# Designing a minibinder for a WbuC family protein

The target is a WbuC family cupin fold metalloprotein from Escherichia.

Target sequence: MKDNLSFSKLISEAEINSRNRSHLNLHESFSDPIQKTLICCCSNTYIPPHYHKFAHQSELFIRLKGCFSLLIFSVDGVLTRRITIDEENPLYEIKPGVIHTVVALDRHNILLEIKRGPYVESEAKNFPDWVTLENSDNQLDLERLRTLKVGDKLS

Starting binder: MRLFRLSRRARRFRRRLRRRLRRMDRAERREFYARILESLARRSRRSDDEEEIAEFVAVFLELVLEFGLSGLDPGQKRFFARFIARLFRDR

Computed backbone of the complex, before any changes:
């Protein structure tokens, strides 16, 4: 029995998860040429700014539920763009090497992430030195991302 | 329902479309994307086969990733995102 396409289940999993998020891979294996992942974020989800060094192609973000702020940074940690991804602007392409993160704005938010495979876990995400990595208490880090204005330095 | 798994037929269709897109310039790709979205809309109205529809969506997603978004206007982007979201609701 395969009943894994429910937003309700994905949301429920995110609410109890210790990192306040859940995901569902829609591709068959890590070796698939195109990786497709549903990601559910709650309003308290912290995703550290990061980039992908092996992607020669764009990564595609598609909003399916809720609202996100997409934050794009310079190499020195300056916020250069803040883009709302919502029902009115639901698709955004991330160029290779671009330092970015998302901040979920609603109680429950769902994003479909499309990118080229294969997936190599040891090389999946790269973090600039100025980034606070995920830990047991990122509340202040998340609040900083929420309030940061274009032109401000994160660190 | 399949989770964007592609049948043999859908994989052949993807290969054919990819070959055509590789030969197109930016303006031609823009027109081609419009035609694909119109076809998806027509198939959705005509067909009860949710698996067939999901396969066409998956093919289009892969091609857009490969060749970029620069052929879709804001209305088409909204249409596509809403269409994808419908595939994941309780059915």
């Amino acid at each position: 029995m395969k009943d894994n396409l429910s937003f309700s289940k994905l949301i429920s999993e995110a609410e109890i998860n210790s990192r306040n998020r859940s995901h569902l891979n829609l591709h068959e294996s890590f070796s698939d040429p195109i990786q497709k992942t549903l990601i559910c974020c709650c309003s308290n989800t912290y995703i550290p700014p990061h980039y992908h060094k092996f992607a020669h192609q764009s990564e595609l973000f598609i909003r399916l539920k809720g609202c996100f702020s997409l934050l794009i940074f310079s190499v020195d940690g300056v916020l250069t763009r803040r883009i709302t991804i919502d029902e009115e602007n639901p698709l955004y392409e991330i160029k290779p090497g671009v330092i970015h993160t998302v901040v979920a704005l609603d109680r429950h938010n769902i994003l479909l992430e499309i990118k080229r495979g294969p997936y190599v876990e040891s090389e999946a995400k790269n973090f600039p030195d100025w980034v606070t990595l995920e830990n047991s208490d990122n509340q202040l880090d998340l609040e900083r991302l929420r309030t940061l204005k274009v032109g401000d330095k994160l660190s | 329902m399949r989770l964007f798994r592609l049948s043999r037929r859908a994989r052949r269709f993807r290969r054919r479309l990819r070959r055509r897109l590789r030969r197109m310039d930016r303006a031609e790709r823009r027109e081609f994307y419009a035609r694909i979205l119109e076809s998806l809309a027509r198939r959705s109205r005509r067909s009860d086969d949710e698996e067939e529809i999901a396969e066409f969506v998956a093919v289009f997603l892969e091609l857009v990733l490969e060749f970029g978004l620069s052929g879709l206007d804001p209305g088409q982007k909204r249409f596509f995102a809403r269409f994808i979201a419908r595939l994941f609701r309780d059915r």

Every structure and binding outcome here comes from computation, and nothing has been measured.

## Step 1: L3K + R78Y + L87Y

If this variant were built, would it bind better than the starting design? Probably not; it is predicted to fall far short.

Originally, binder loop residue L3 rests on target L5. In binder helix 4, R78 lies against target E88 and P90, while the binder's L87 has no lasting partner. The variant cannot be placed reliably on the target, so the harmful substitution is unknown.

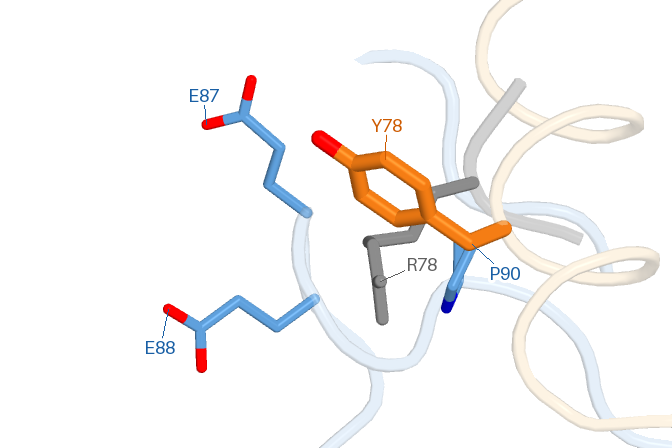
Binder R78Y near target E87, E88 and P90, with the old side chain gray, the new one orange and target residues blue. Only one of the repeated predictions is pictured each time, with dashes for its possible hydrogen bonds; a bond that most other predictions lack is treated as absent in the text.

## Step 2: L3R + A54L + L61A

How do these substitutions alter recognition of the target? Predicted recognition improves, making this the best design so far.

In binder helix 3, the larger L54 reaches target L26, and the smaller A61 still meets target I114. Binder position 3 lets go of target L5. The binder shifts, bringing its A58 against target K36. Redistributing nonpolar bulk may seat the helix better, though no substitution is tested alone.

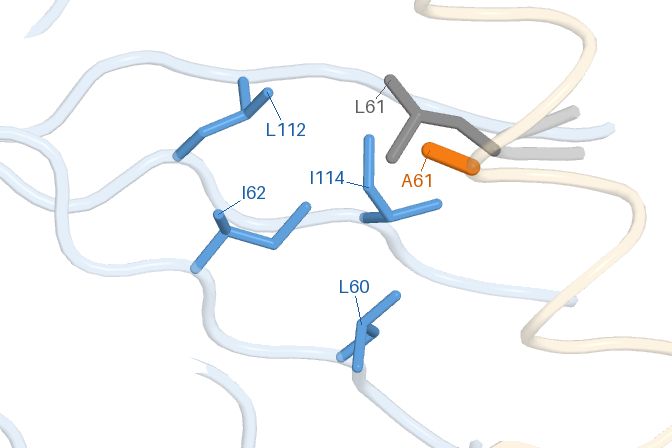
Binder L61A with target L60, I62, L112 and I114.

## Step 3: R2Q + D49K + F88Y

Which word describes the predicted effect on binding? Decline, and a large one.

Binder F88, in helix 4, sits among target L5, F7 and L38. Tyrosine keeps these neighbours, adds target L26 and makes a backbone hydrogen bond with target F7, while binder A61 loses target I114. The loop substitutions change only glancing contacts. A hydroxyl may be costly in this oily patch, but the contacts do not clearly explain the drop.

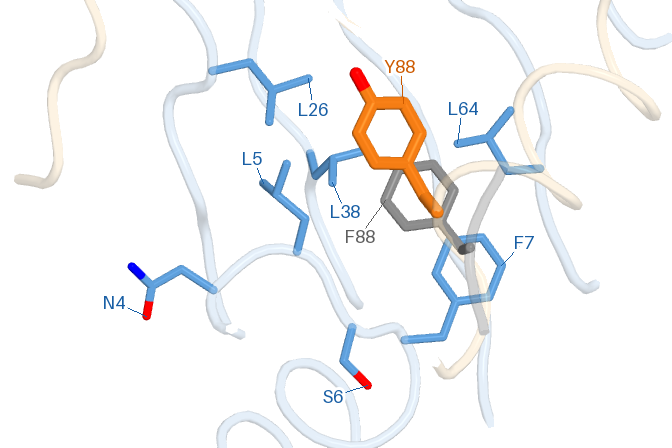
Binder F88Y with target L5, F7, L26 and L38.

## Step 4: L6V + L69M + A81L + R89N

Would this variant outdo the best design so far, from step 2? Probably not; its computed binding is far worse.

Beforehand, binder L69 touches target L60, L91 and Y92, binder A81 sits against target P90, and binder R89 shares a backbone hydrogen bond with target L5. Binder L6 has no regular partner. Leucine might crowd the space that A81 fits, but the variant yields no dependable complex to check.

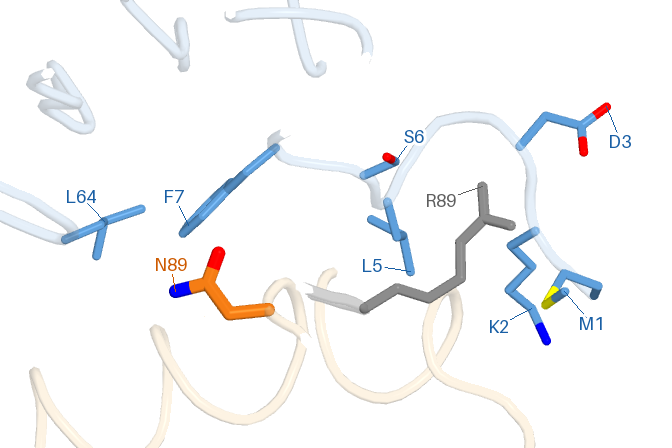
Binder R89N, overlaid on the earlier design's pose, near target L5, S6 and F7.

## Step 5: E51R + L65Y + G75E + K77Q

What happens to recognition with these substitutions? It is predicted to improve, and all four are carried forward.

Binder L65, in helix 3, already contacts target L60, I114, K115 and R116. As the pose shifts, tyrosine keeps these, exchanges target E93 for I34 and E59, and hydrogen bonds to target S58 and the backbones of S58 and R116. A ring with a polar tip plausibly suits a nonpolar surface edged by backbone groups.

Binder F88 also gains a backbone hydrogen bond with target F7. Binder R51 only grazes target L5, Q77 retains target L91, and E75 has no steady partner. Y65 is the likeliest contributor, though it is not isolated.

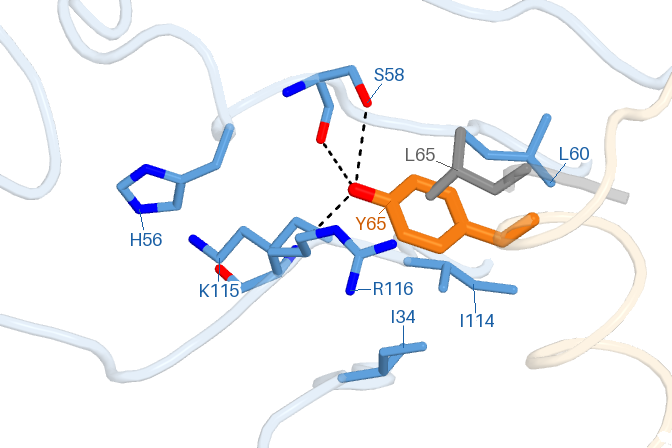
Binder L65Y with target I34, S58, L60, I114 and R116.

## Step 6: A58P + E62Y + L87A + F88W

What is the expected consequence for binding? Decline, by a wide margin.

In the step 5 design, binder A58 lies against target K36 and binder E62 forms a salt bridge with it, while binder L87 brushes target L5. The variant has no trustworthy pose. Proline could distort helix 3, tyrosine removes the bridging charge, and tryptophan may overfill the site of binder F88.

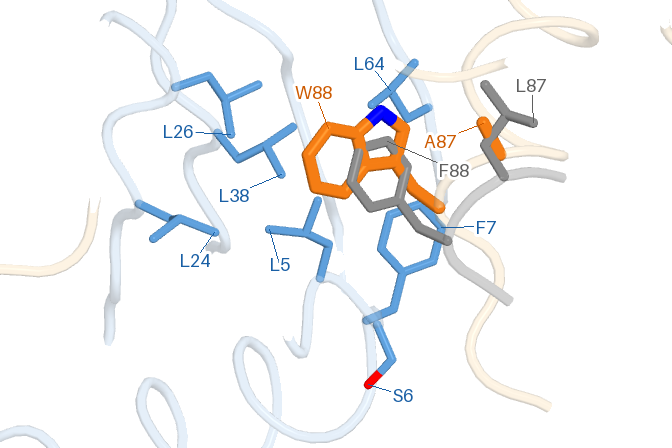
Binder F88W + L87A with target L5, F7, L26 and L38.

## Step 7: Y65W + R78T + D90N

Assuming it were made, would this variant beat the best design so far? Most likely not; predicted binding is much poorer.

All three original binder residues make hydrogen bonds: Y65 to target S58 and R116, R78 to the backbone of target E88, and D90 to target S6 and S8. Changing their shape, reach or charge could disrupt these, although the new complex is too uncertain to tell.

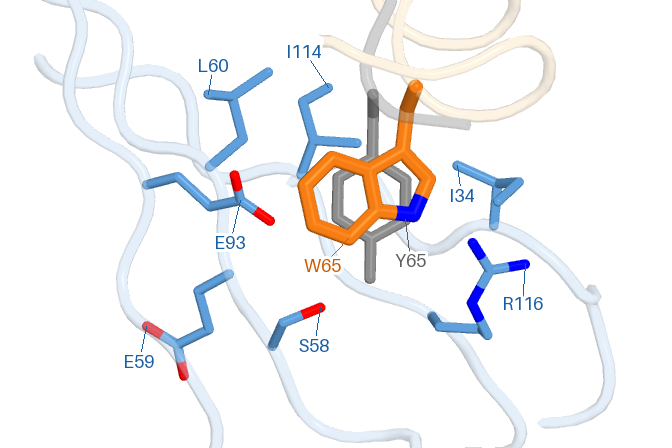
Binder Y65W with target I34, S58, I114 and R116.

## Step 8: L54A + R82H

How does this pair affect recognition? Modelled recognition worsens.

Binder L54 now rests on target L5, and alanine gives up that contact. Binder A58 also loses target K36, and binder position 82 stops skimming target E87. Together with step 2, this suggests that nonpolar reach at position 54 helps, though R82H may share the blame.

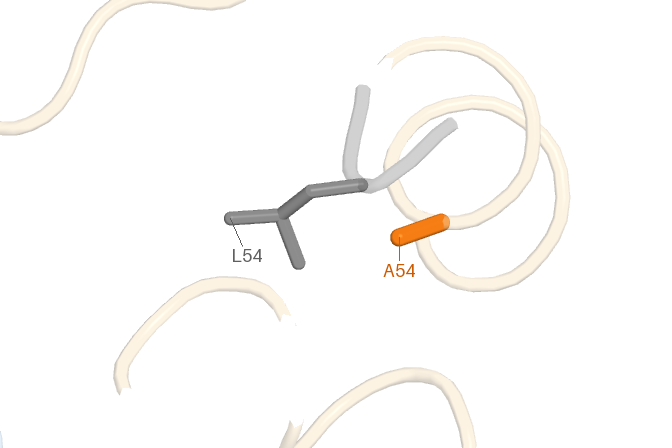
Binder L54A, with the old binder overlaid on the new pose and no target residue near enough to draw.

## Step 9: Y65F + Q77R

What verdict sums up the predicted change in binding? Decline, and it is steep.

Binder F65 preserves the ring's packing but loses the hydrogen bonds to target S58 and R116. Binder R77 touches target L91 as glutamine does, and binder R82 gains a salt bridge with target E87. The missing hydroxyl is the most evident explanation, but a cost from Q77R cannot be excluded.

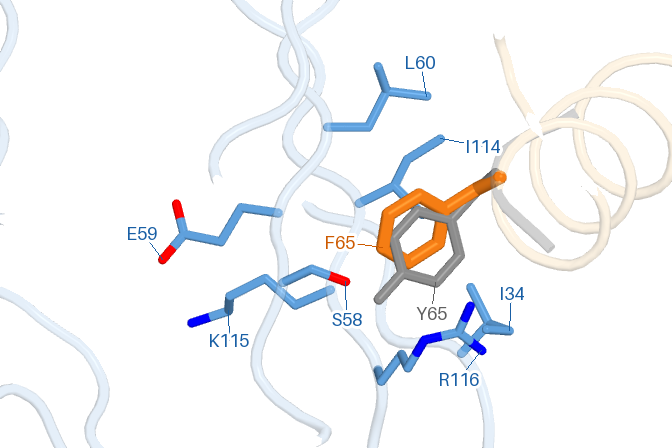
Binder Y65F with target S58, E59, I114 and R116.

## Step 10: R51W + E62S + R82F

Would these substitutions improve on the best design so far, still that of step 5? Probably not; binding is expected to be far weaker.

Binder R51 and R82 make only faint contacts, whereas binder E62 lies on target I34 and pairs with target K36. Short, neutral serine cannot replace that salt bridge, and the new aromatic rings may also interfere. No reliable pose emerges to separate these possibilities.

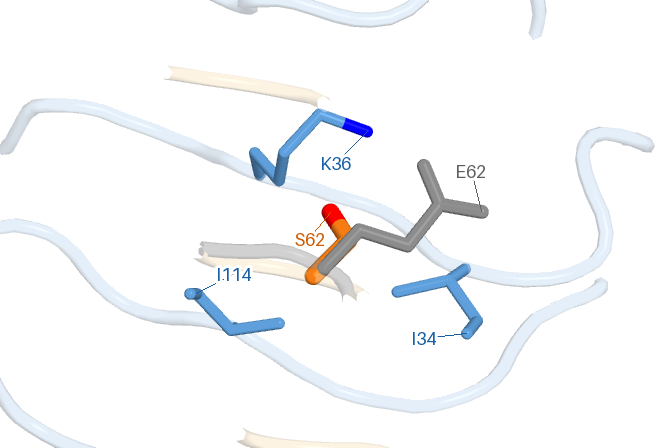
Binder E62S, overlaid on the earlier design's pose, with target I34, K36 and I114.

## Step 11: R2I + R5Y + Y65N + F88V

How does recognition respond here? It worsens greatly in the prediction.

The binder shifts, and its N65 keeps only target L60. Binder V88 touches target F7 and L64 but loses target L5, L38 and the backbone hydrogen bond. The salt bridges from binder R5 to target E28 and binder E62 to target K36 disappear. Binder I2 gains target L24, apparently too little to offset these losses.

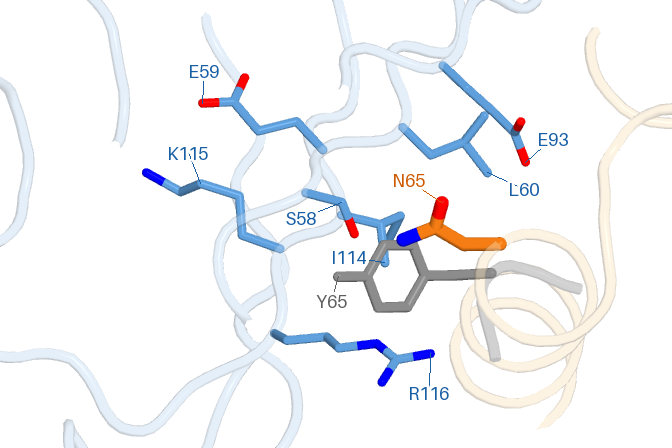
Binder Y65N with target S58, L60, I114 and R116.

## Step 12: A85I + F88I

Which word fits the computed effect on binding? Decline, a severe one.

In helix 4, binder A85 fits against target F7 and L64, one turn from binder F88. Isoleucine branches close to the backbone, so it may crowd position 85 while lacking the ring's reach at 88. This remains inference, since the variant finds no convincing placement.

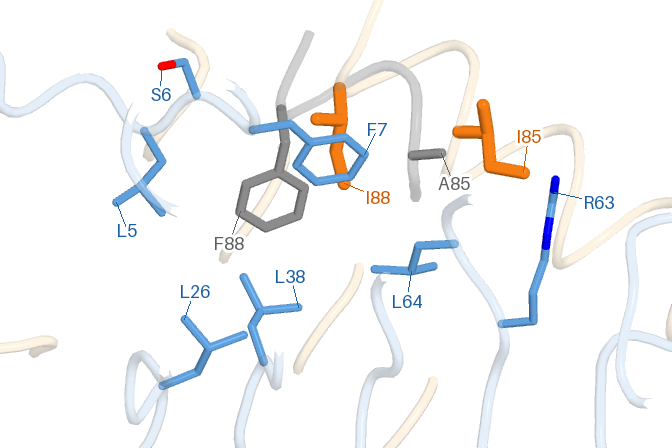
Binder F88I + A85I with target L5, F7, L38 and L64.

## Step 13: E66I + L69I + F88Y

If built, would this variant surpass the best design so far? Probably not; it is predicted to fall short.

Binder I66 settles on target I34, and binder I69 trades target E93 for L60 and L91. Binder Y88 again adds target L26, but this time lacks the backbone hydrogen bond to target F7, and binder D90 loses its bond to target S8. The extra nonpolar contact seems insufficient compensation.

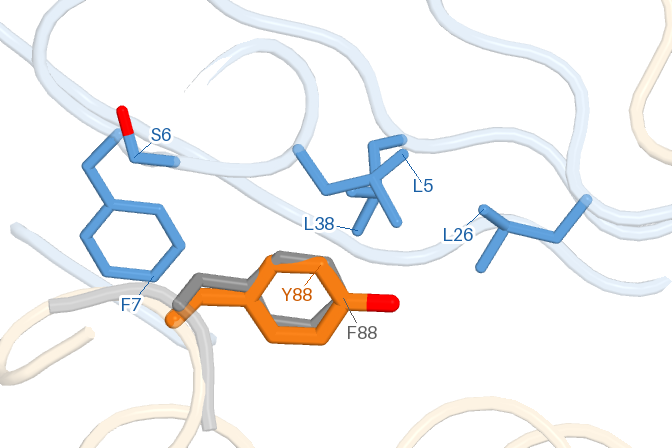
Binder F88Y with target L5, S6, F7, L26 and L38.

## Step 14: L69F + L72F + Q77R + L87V

What do these substitutions do to recognition? They are predicted to make it far worse.

Binder loop residue F69 adds target L60 and L91, but binder R77 only grazes target L91, and binder positions 72 and 87 lose their light contacts. Binder F88 loses its backbone bond to target F7, and binder A85 also leaves that residue. Disturbing helix 4 may outweigh gains such as a salt bridge from binder R2 to target E13.

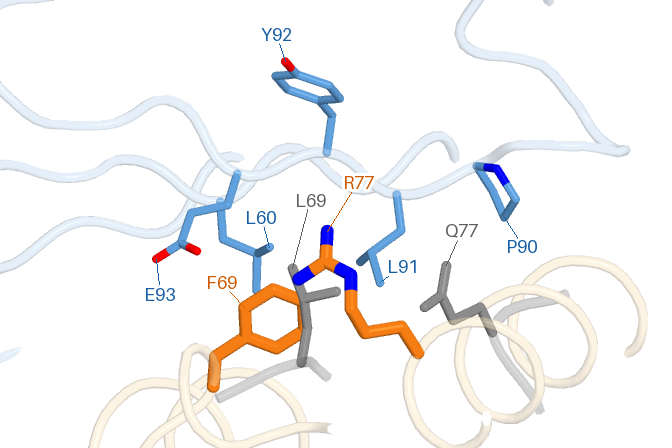
Binder L69F + Q77R with target L60, L91 and E93.

## Step 15: L6Y + E50K

What is the predicted result for binding? Improvement, so both substitutions are kept.

Binder L6 has no steady contact, but tyrosine at this loop position hydrogen bonds to the backbone of target L26. It also lies against target E28 and bonds to it through its own backbone. Binder K50 stays uninvolved, making Y6 the more plausible cause. The gain comes even though binder R5 stops packing against target E28 and binder R14 approaches the similarly charged target K36.

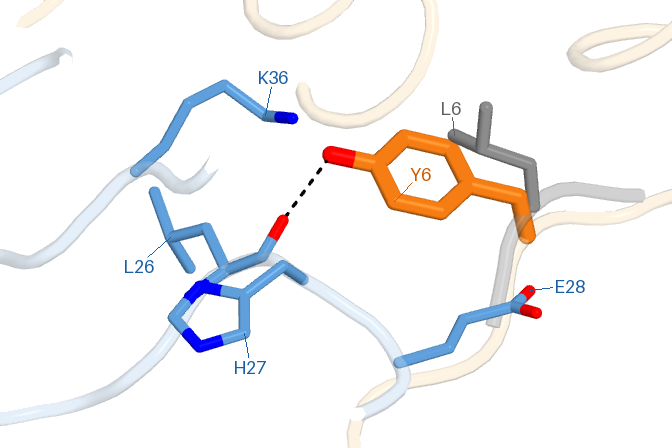
Binder L6Y with target L26, H27, E28 and K36.

## What this target wants from a binder

The overall best design combines steps 2, 5 and 15. It is predicted to bind far better than the start, with a confidently modelled interface.

Final binder: MRRFRYSRRARRFRRRLRRRLRRMDRAERREFYARILESLARRSRRSDDKREILEFVAVFAELVYEFGLSGLDPEQQRFFARFIARLFRDR

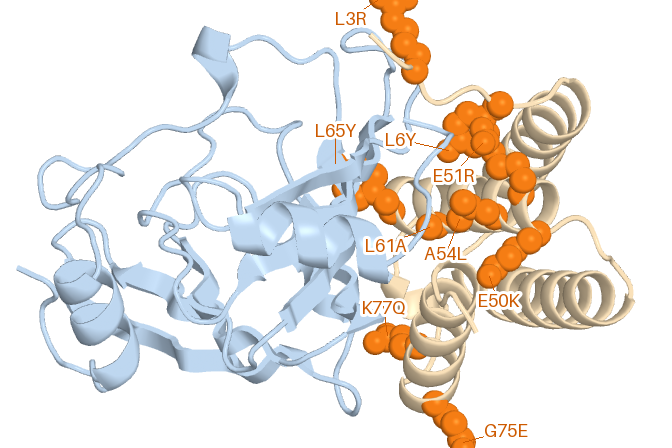
The final complex, with the target pale blue, the binder pale orange and side chains that differ from the start as orange spheres.

The predictions favor distinct aromatic residues on the binder: Y65 for packing and hydrogen bonds around target S58, I114 and R116, F88 for the nonpolar patch of target L5, F7 and L38, and Y6 for the target loop at L26 and E28.

They also favor an acidic binder E62 opposite target K36, hydrogen bonds from binder R78 and D90 to target E88 and S8, leucine at binder position 54, and small side chains at binder positions 58, 81 and 85.

They argue against replacing binder Y65 or F88, even with close relatives, removing the charge of binder E62, or putting arginine at binder position 77. Because substitutions always come in groups, each of these preferences is an inference.